# Changing a nanobody against a single-stranded DNA-binding protein

The target is single-stranded DNA-binding protein from Bacillota.

Target sequence: MENNHVELKGTLTRNIEVSKSQKGNSFTKFTLKCLRDDQGTRFDYVGCIAFSEIAEELEKVGTSNTKFKIIGNLQTSSYKKDDQKIYSMNVVVESFELSNE

Starting nanobody, numbered sequentially along the chain: EVQLVESGGGLVQPGGSLRLSCAASGFTFSRYSMSWVRQAPGKGLEWIGRIDNDGRTDYNPSLKSLVTISRDNSKNTLYLQMNSLRAEDTATYYCARVLAIYRIGSTYHVAGGYWGQGTTVTVSS

Predicted starting complex, target first:
């Protein structure tokens, strides 16, 4: 999306696991460990979501410590907990590439 | 309605040069990495390289000295410049916005996404 574009490089913190939604659509939520500085001492743990074919492709190759380049967009979601609305933000994956070492 | 249409294929002599074009429509071309992929007769798909939305390129090492990928975002067009062509470069060349690119060892795999119909290049004396 032209107005909402994210590109990240990082490593998986665990194996990709695909789940099914109530409508039977595939999805996966995962965390990408992204290097914050050139010194290699600080990291960001970025929440990501992939749907449908993208989720299924990720499951085929996505094991813990696999390095990825992710292209996507930021989306928010909300849910209720104890009558409070909780907001989260995730990168929705549009495509991915395996990063070389 | 993503559409990718390659052009510029044909017959060239060994040692010759050729520039392929790919017209893109149905998506915001400037936001996506684009790839060139080829398939020689009787062979599997061979990833040639990609160009990111920022214009950065990455090439299959076996082809790096022979090819240059460029893009013109104002014309929604992707280009492949090939030089010093050899008979082994005879193939159908595809423009693609692939969903996934895998590197396992020295082999590059591509999967999913949107592909053009291909344009055929024949290198023969």

Every structure and outcome here comes from computational prediction, and none from an experiment.

## Step 1: p.Asn53Leu/p.Arg103Lys

Problem: Does p.Asn53Leu/p.Arg103Lys in the binder favour binding or disfavour it?

Solution: Neither, the prediction suggests. These changes sit in CDR2 and CDR3, respectively. The binder cannot be placed reliably with or without them, so contacts explain nothing. The start remains the reference, the best design so far, on which each step builds.

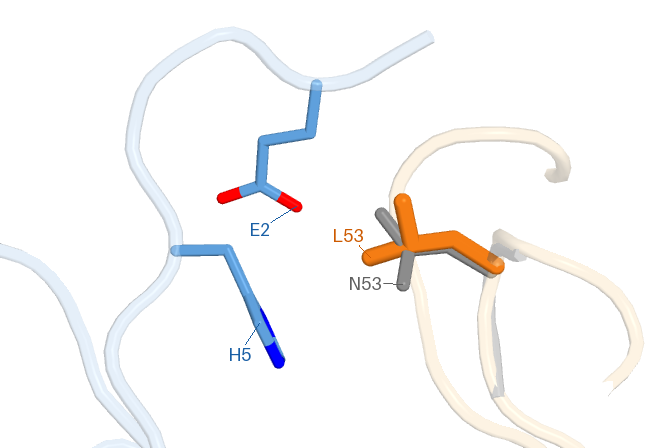
Change p.Asn53Leu, with the old binder overlaid on the new pose: old side chain gray, new one orange, and target Glu2 and His5 blue. In every panel, a dashed line is a polar contact in that particular model; the text goes by what most predictions agree on, which may be fewer bonds.

## Step 2: p.Ala100Gly/p.Ile101Pro/p.Ala111Leu

Problem: Before anyone orders p.Ala100Gly/p.Ile101Pro/p.Ala111Leu, does it hurt binding?

Solution: Yes, predicted binding suffers, and the reference stays. Glycine adds flexibility and proline removes a backbone hydrogen-bond donor, either of which might unsettle CDR3, but neither design has a trustworthy pose to check.

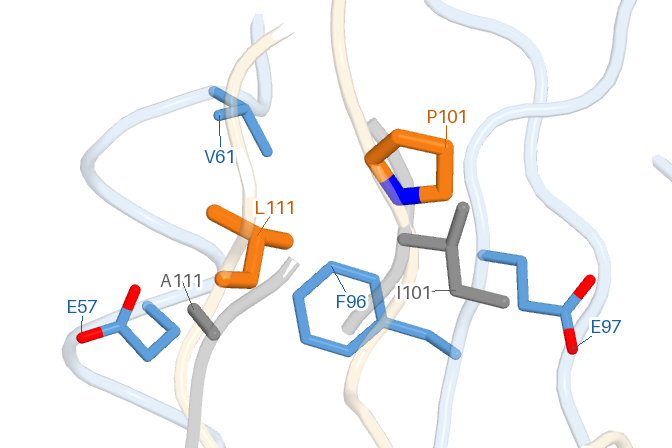
Changes p.Ile101Pro/p.Ala111Leu with target Glu57, Val61, Phe96 and Glu97.

## Step 3: p.Arg31Ala/p.Asp52Asn

Problem: How would you describe the impact of p.Arg31Ala/p.Asp52Asn?

Solution: Negligible, by prediction. Removing a positive charge from CDR1 and a negative one from CDR2 leaves the binder's placement uncertain, and neither change is kept.

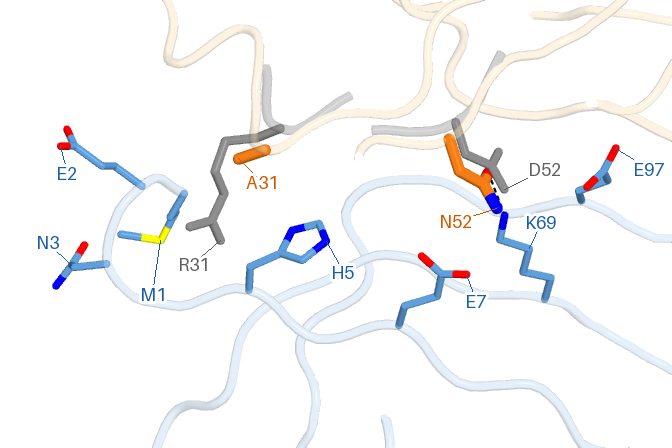
Changes p.Arg31Ala/p.Asp52Asn with target Glu2, His5, Lys69 and Glu97.

## Step 4: p.Arg31Tyr/p.Ala111Leu

Problem: Would you expect p.Arg31Tyr/p.Ala111Leu to loosen the binder's hold?

Solution: No, it tightens the predicted hold and becomes the reference. A credible pose emerges: Tyr31 in CDR1 rests against target Met1, Glu2 and His5, while Leu111 in CDR3 meets the target's helical Glu53 and Glu57. The ring and the larger aliphatic side chain plausibly add packing surface, though their contributions cannot be separated.

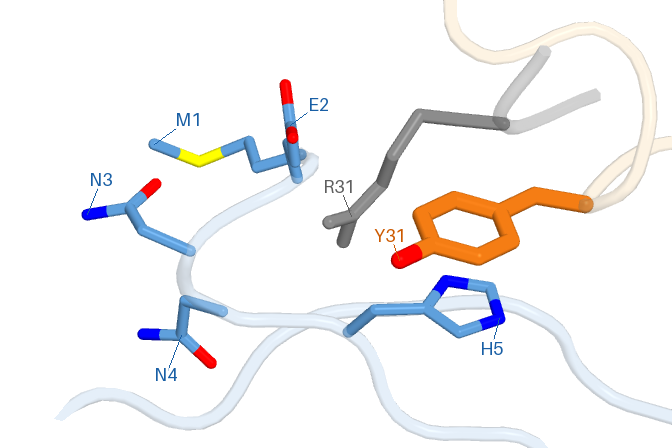
Change p.Arg31Tyr with target Met1 through His5.

## Step 5: p.Ile104Met

Problem: Does p.Ile104Met favour binding or disfavour it?

Solution: Neither, it seems from the model, so Ile104 stays. This CDR3 isoleucine lies against target Val61, which methionine only grazes. A snug fit here may matter little.

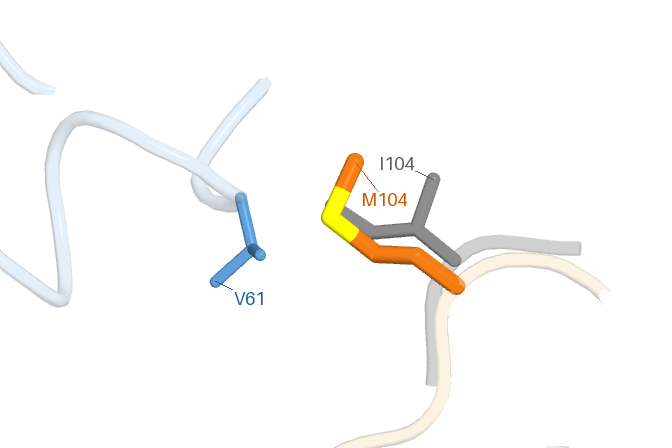
Change p.Ile104Met with target Val61.

## Step 6: p.Ser33Lys/p.Ile101His/p.Tyr102Trp

Problem: Does p.Ser33Lys/p.Ile101His/p.Tyr102Trp hurt binding?

Solution: Yes, predicted binding suffers greatly, and the reference stands. There, Ser33 in CDR1 hydrogen-bonds to target Glu97, and Ile101 in CDR3 pairs backbone to backbone with the target strand at Phe96 and Leu98. Binder Tyr102 hydrogen-bonds to target Glu57 and nestles against it, Val61, Phe96 and Leu98. The variant has no dependable pose, and no single change can be blamed.

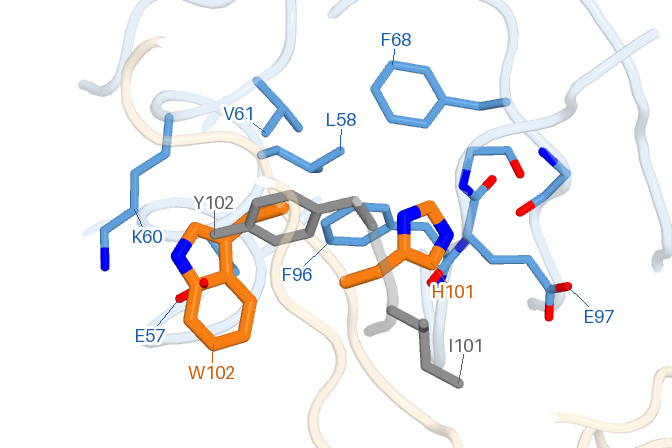
Changes p.Ile101His/p.Tyr102Trp, overlaid on the earlier pose, with target Glu57, Val61, Phe96 and Leu98.

## Step 7: p.Tyr32Leu/p.Tyr102Trp

Problem: What impact does p.Tyr32Leu/p.Tyr102Trp have on binding?

Solution: Strongly negative, by prediction, so both changes are dropped. The pose becomes uncertain. In the reference, Tyr32 in CDR1 leans on target Ile71 and hydrogen-bonds to target Glu94 and the Met1 backbone. Leucine's side chain cannot form those bonds, and tryptophan may crowd the site of binder Tyr102. Either could explain the loss.

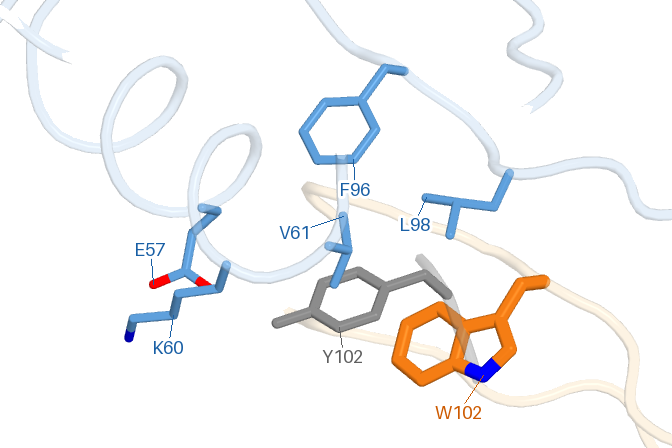
Change p.Tyr102Trp with target Glu57, Val61, Phe96 and Leu98.

## Step 8: p.Ala100Gly

Problem: Would you expect p.Ala100Gly to loosen the hold?

Solution: Yes, the modelled hold loosens, so Ala100 stays. This CDR3 alanine sits against target Phe96, and with glycine the binder has no settled placement. Losing the methyl group probably costs both packing and backbone stiffness.

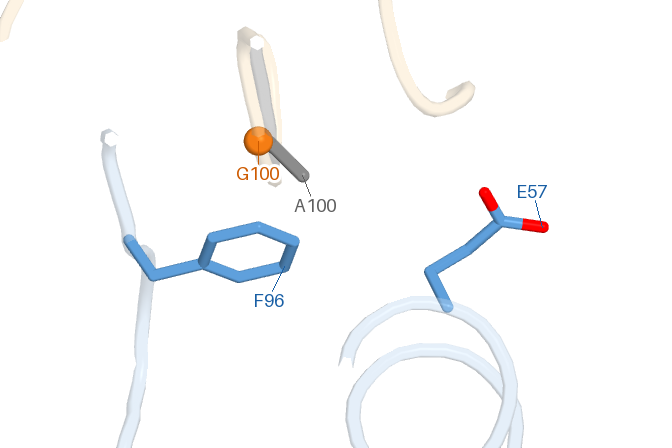
Change p.Ala100Gly with target Glu57 and Phe96.

## Step 9: p.Tyr31Arg/p.Met34Ile/p.Ile104Asn

Problem: Does p.Tyr31Arg/p.Met34Ile/p.Ile104Asn favour binding or disfavour it?

Solution: It disfavours predicted binding and is discarded. In the reference, Tyr31 covers the target's N-terminus and Ile104 meets target Val61, while Met34 in CDR1 has no lasting contact. Lost packing is a plausible cause, but the variant's pose is too uncertain to tell.

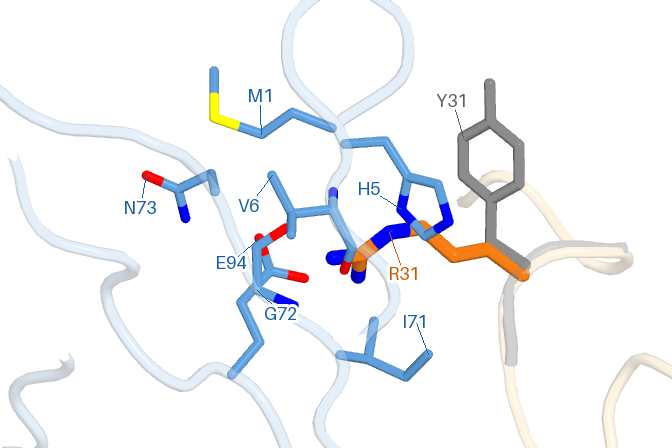
Change p.Tyr31Arg, overlaid on the earlier pose, with target Met1, His5, Ile71 and Glu94.

## Step 10: p.Arg50Leu/p.Asp52Gln/p.Gly112Met

Problem: Before p.Arg50Leu/p.Asp52Gln/p.Gly112Met goes on an order sheet, does it hurt binding?

Solution: No, it helps predicted binding greatly and becomes the reference. CDR2 gives up the salt bridges from Arg50 to target Glu97 and from Asp52 to target Lys69. Leu50 makes no consistent contact, Gln52 hydrogen-bonds to target Glu97, and Met112 in CDR3 brushes target Glu53.

Elsewhere, the hydrogen bonds from binder Tyr32 to target Met1 and binder Ser33 to target Glu97 disappear, as does a like-charge approach between binder Asp54 and target Glu7. Relieving that repulsion may help, and salt bridges often barely repay the cost of shedding water. Still, the contacts do not clearly explain so large a gain.

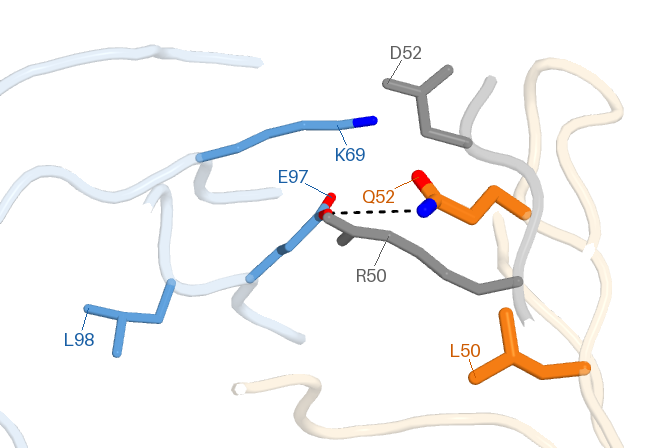
Changes p.Arg50Leu/p.Asp52Gln with target Lys69, Glu97 and Leu98.

## Step 11: p.Tyr31Arg/p.Ala100Gly

Problem: How would you describe the impact of p.Tyr31Arg/p.Ala100Gly?

Solution: Negative, by prediction, so the reference stays. Arg31 keeps the packing against target Glu2 and His5 and adds hydrogen bonds to the target backbone at Met1 and Glu2. Binder Leu111 also reaches target Ile54, but Gly100 only skims target Phe96. Given step 8, the missing methyl may outweigh the new contacts.

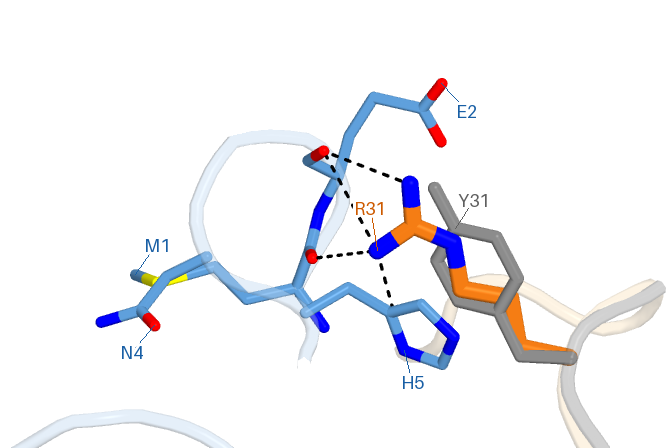
Change p.Tyr31Arg with target Met1, Glu2, Asn4 and His5.

## Step 12: p.Tyr31Arg/p.Ala100Gly/p.Thr107Asn

Problem: Would you expect p.Tyr31Arg/p.Ala100Gly/p.Thr107Asn to loosen the hold?

Solution: Yes, the computed hold loosens, and nothing carries forward. Arg31 retains only target His5 and Gly100 scarcely reaches target Phe96, although Leu111 again gains target Ile54. Neither residue at CDR3 position 107 makes a stable contact, so the changes shared with step 11 are the likelier cause.

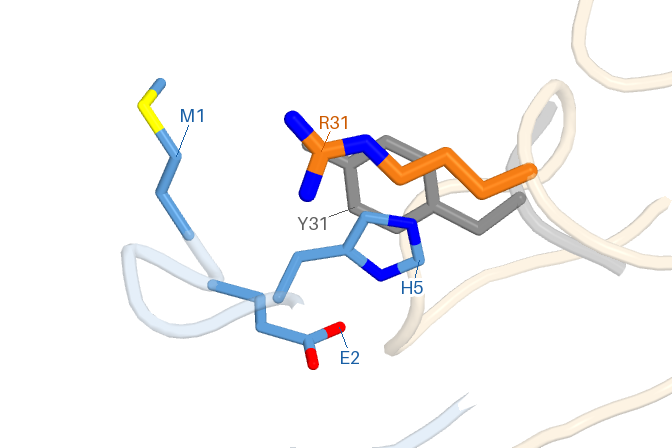
Change p.Tyr31Arg with target Met1, Glu2 and His5.

## Step 13: p.Leu99Val/p.Ile101Arg/p.Tyr102Gln

Problem: Does p.Leu99Val/p.Ile101Arg/p.Tyr102Gln favour binding or disfavour it?

Solution: It strongly disfavours predicted binding, and the reference stands. There, Leu99 in CDR3 lies against target Glu53 and Ile54 and, like Ile101, pairs with the target strand's backbone. The variant cannot be placed convincingly. Shortening residue 99, charging residue 101 and removing the Tyr102 ring could each disturb this largely hydrophobic patch.

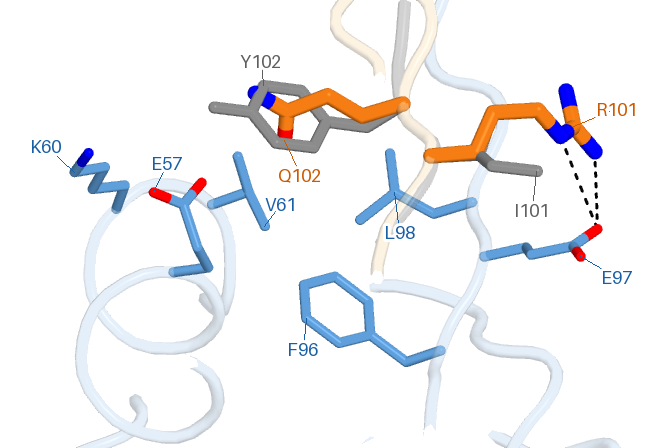
Changes p.Ile101Arg/p.Tyr102Gln with target Glu57, Val61 and Phe96 through Leu98.

## Step 14: p.Leu99Arg

Problem: Does p.Leu99Arg hurt binding?

Solution: Yes, predicted binding suffers badly, so Leu99 stays. Arginine forms a salt bridge with target Glu53 and keeps the contacts with target Ile54 and Phe96. Binder Ser33 regains its bond to target Glu97, but Tyr32 loses packing against target Glu94, as does Leu111 against target Glu57. A long, charged side chain seems to fit poorly here.

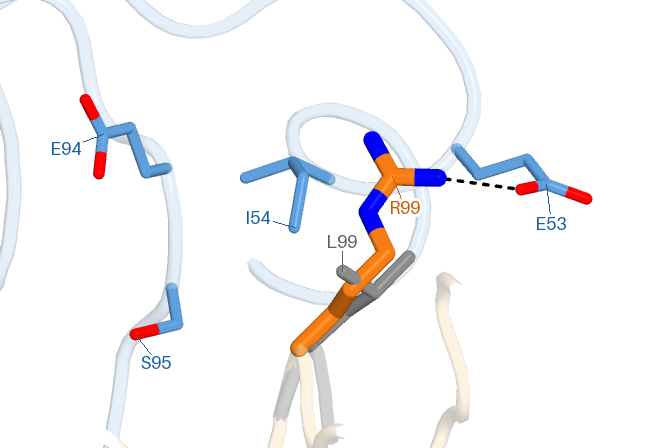
Change p.Leu99Arg with target Glu53, Ile54, Glu94 and Ser95.

## Step 15: p.Leu99Lys

Problem: What impact does p.Leu99Lys have on binding?

Solution: Strongly negative in the model, leaving the reference unchanged. Lysine also bridges to target Glu53 while retaining target Ile54 and Phe96, and binder Arg56 now approaches the like-charged target Lys9. The bridge apparently cannot replace leucine's nonpolar fit.

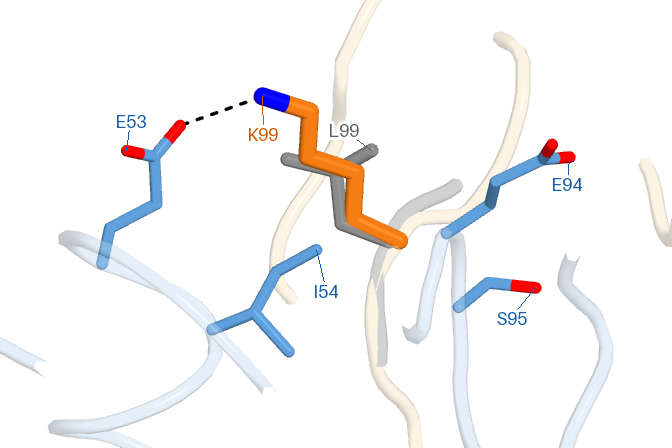
Change p.Leu99Lys with target Glu53, Ile54, Glu94 and Ser95.

## Step 16: p.Arg56Asn/p.Leu99Phe

Problem: Would you expect p.Arg56Asn/p.Leu99Phe to loosen the hold?

Solution: Yes, the predicted hold loosens sharply, and neither change is kept. Asn56 in CDR2 removes a positive charge near target Lys69. Phe99 keeps target Ile54 and the backbone bond to target Phe96 but loses target Glu53. Shape may therefore matter alongside hydrophobicity at 99, though the two changes are not separated.

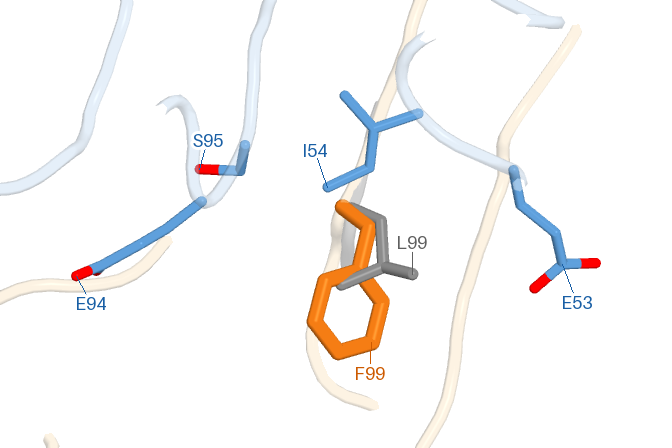
Change p.Leu99Phe with target Glu53, Ile54, Glu94 and Ser95.

## Step 17: p.Ile101Phe

Problem: Does p.Ile101Phe favour binding or disfavour it?

Solution: It favours predicted binding and becomes the reference. Phe101 preserves the backbone bonds to target Phe96 and Leu98 but loses packing against target Glu97, while binder Leu111 gains target Ile54. The ring may help seat CDR3, although its own contacts do not explain the gain.

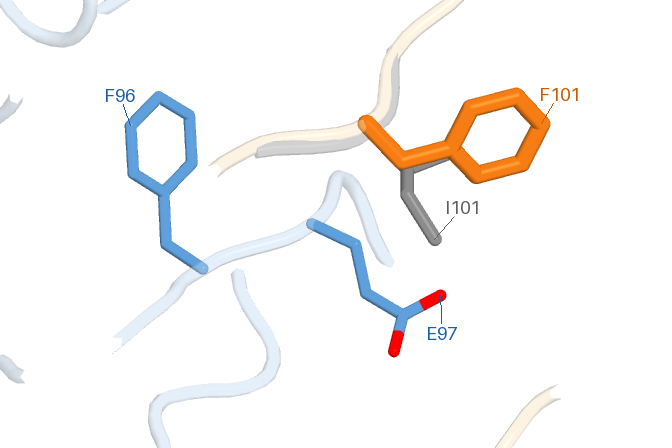
Change p.Ile101Phe with target Phe96 and Glu97.

## What the predictions favour

The best design carries p.Arg31Tyr/p.Arg50Leu/p.Asp52Gln/p.Ile101Phe/p.Ala111Leu/p.Gly112Met. It ranks far above the start, and its interface is predicted with moderate confidence.

Final sequence: EVQLVESGGGLVQPGGSLRLSCAASGFTFSYYSMSWVRQAPGKGLEWIGLIQNDGRTDYNPSLKSLVTISRDNSKNTLYLQMNSLRAEDTATYYCARVLAFYRIGSTYHVLMGYWGQGTTVTVSS

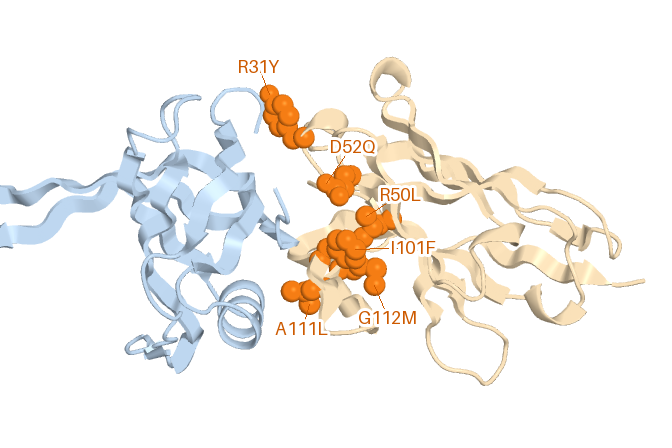
The final complex, with the target pale blue, the binder pale orange and side chains that differ from the start as orange spheres.

The predictions favour a CDR3 whose backbone at 99 and 101 pairs with the target strand at Phe96 and Leu98. They prefer leucine at 99 against target Ile54, alanine over glycine at 100, and phenylalanine over isoleucine at 101. Binder Tyr102 supplies both a ring for packing and a hydrogen bond to target Glu57, while aliphatic Leu111 and the more tolerant position 104 cover the target helix.

In CDR1, the favoured tyrosines at 31 and 32 meet the target's N-terminus, Ile71 and Glu94. In CDR2, neutral amides provide hydrogen bonds, from Gln52 to target Lys69 and Glu97 and from Asn53 to target Glu7 and Lys69. Gln52 is supported only together with Leu50 and Met112.

The clearest things to avoid are positive charge at binder position 99 and glycine at 100. Replacing binder Tyr31, Tyr32 or Tyr102 also looks risky, though that evidence comes only from combined changes.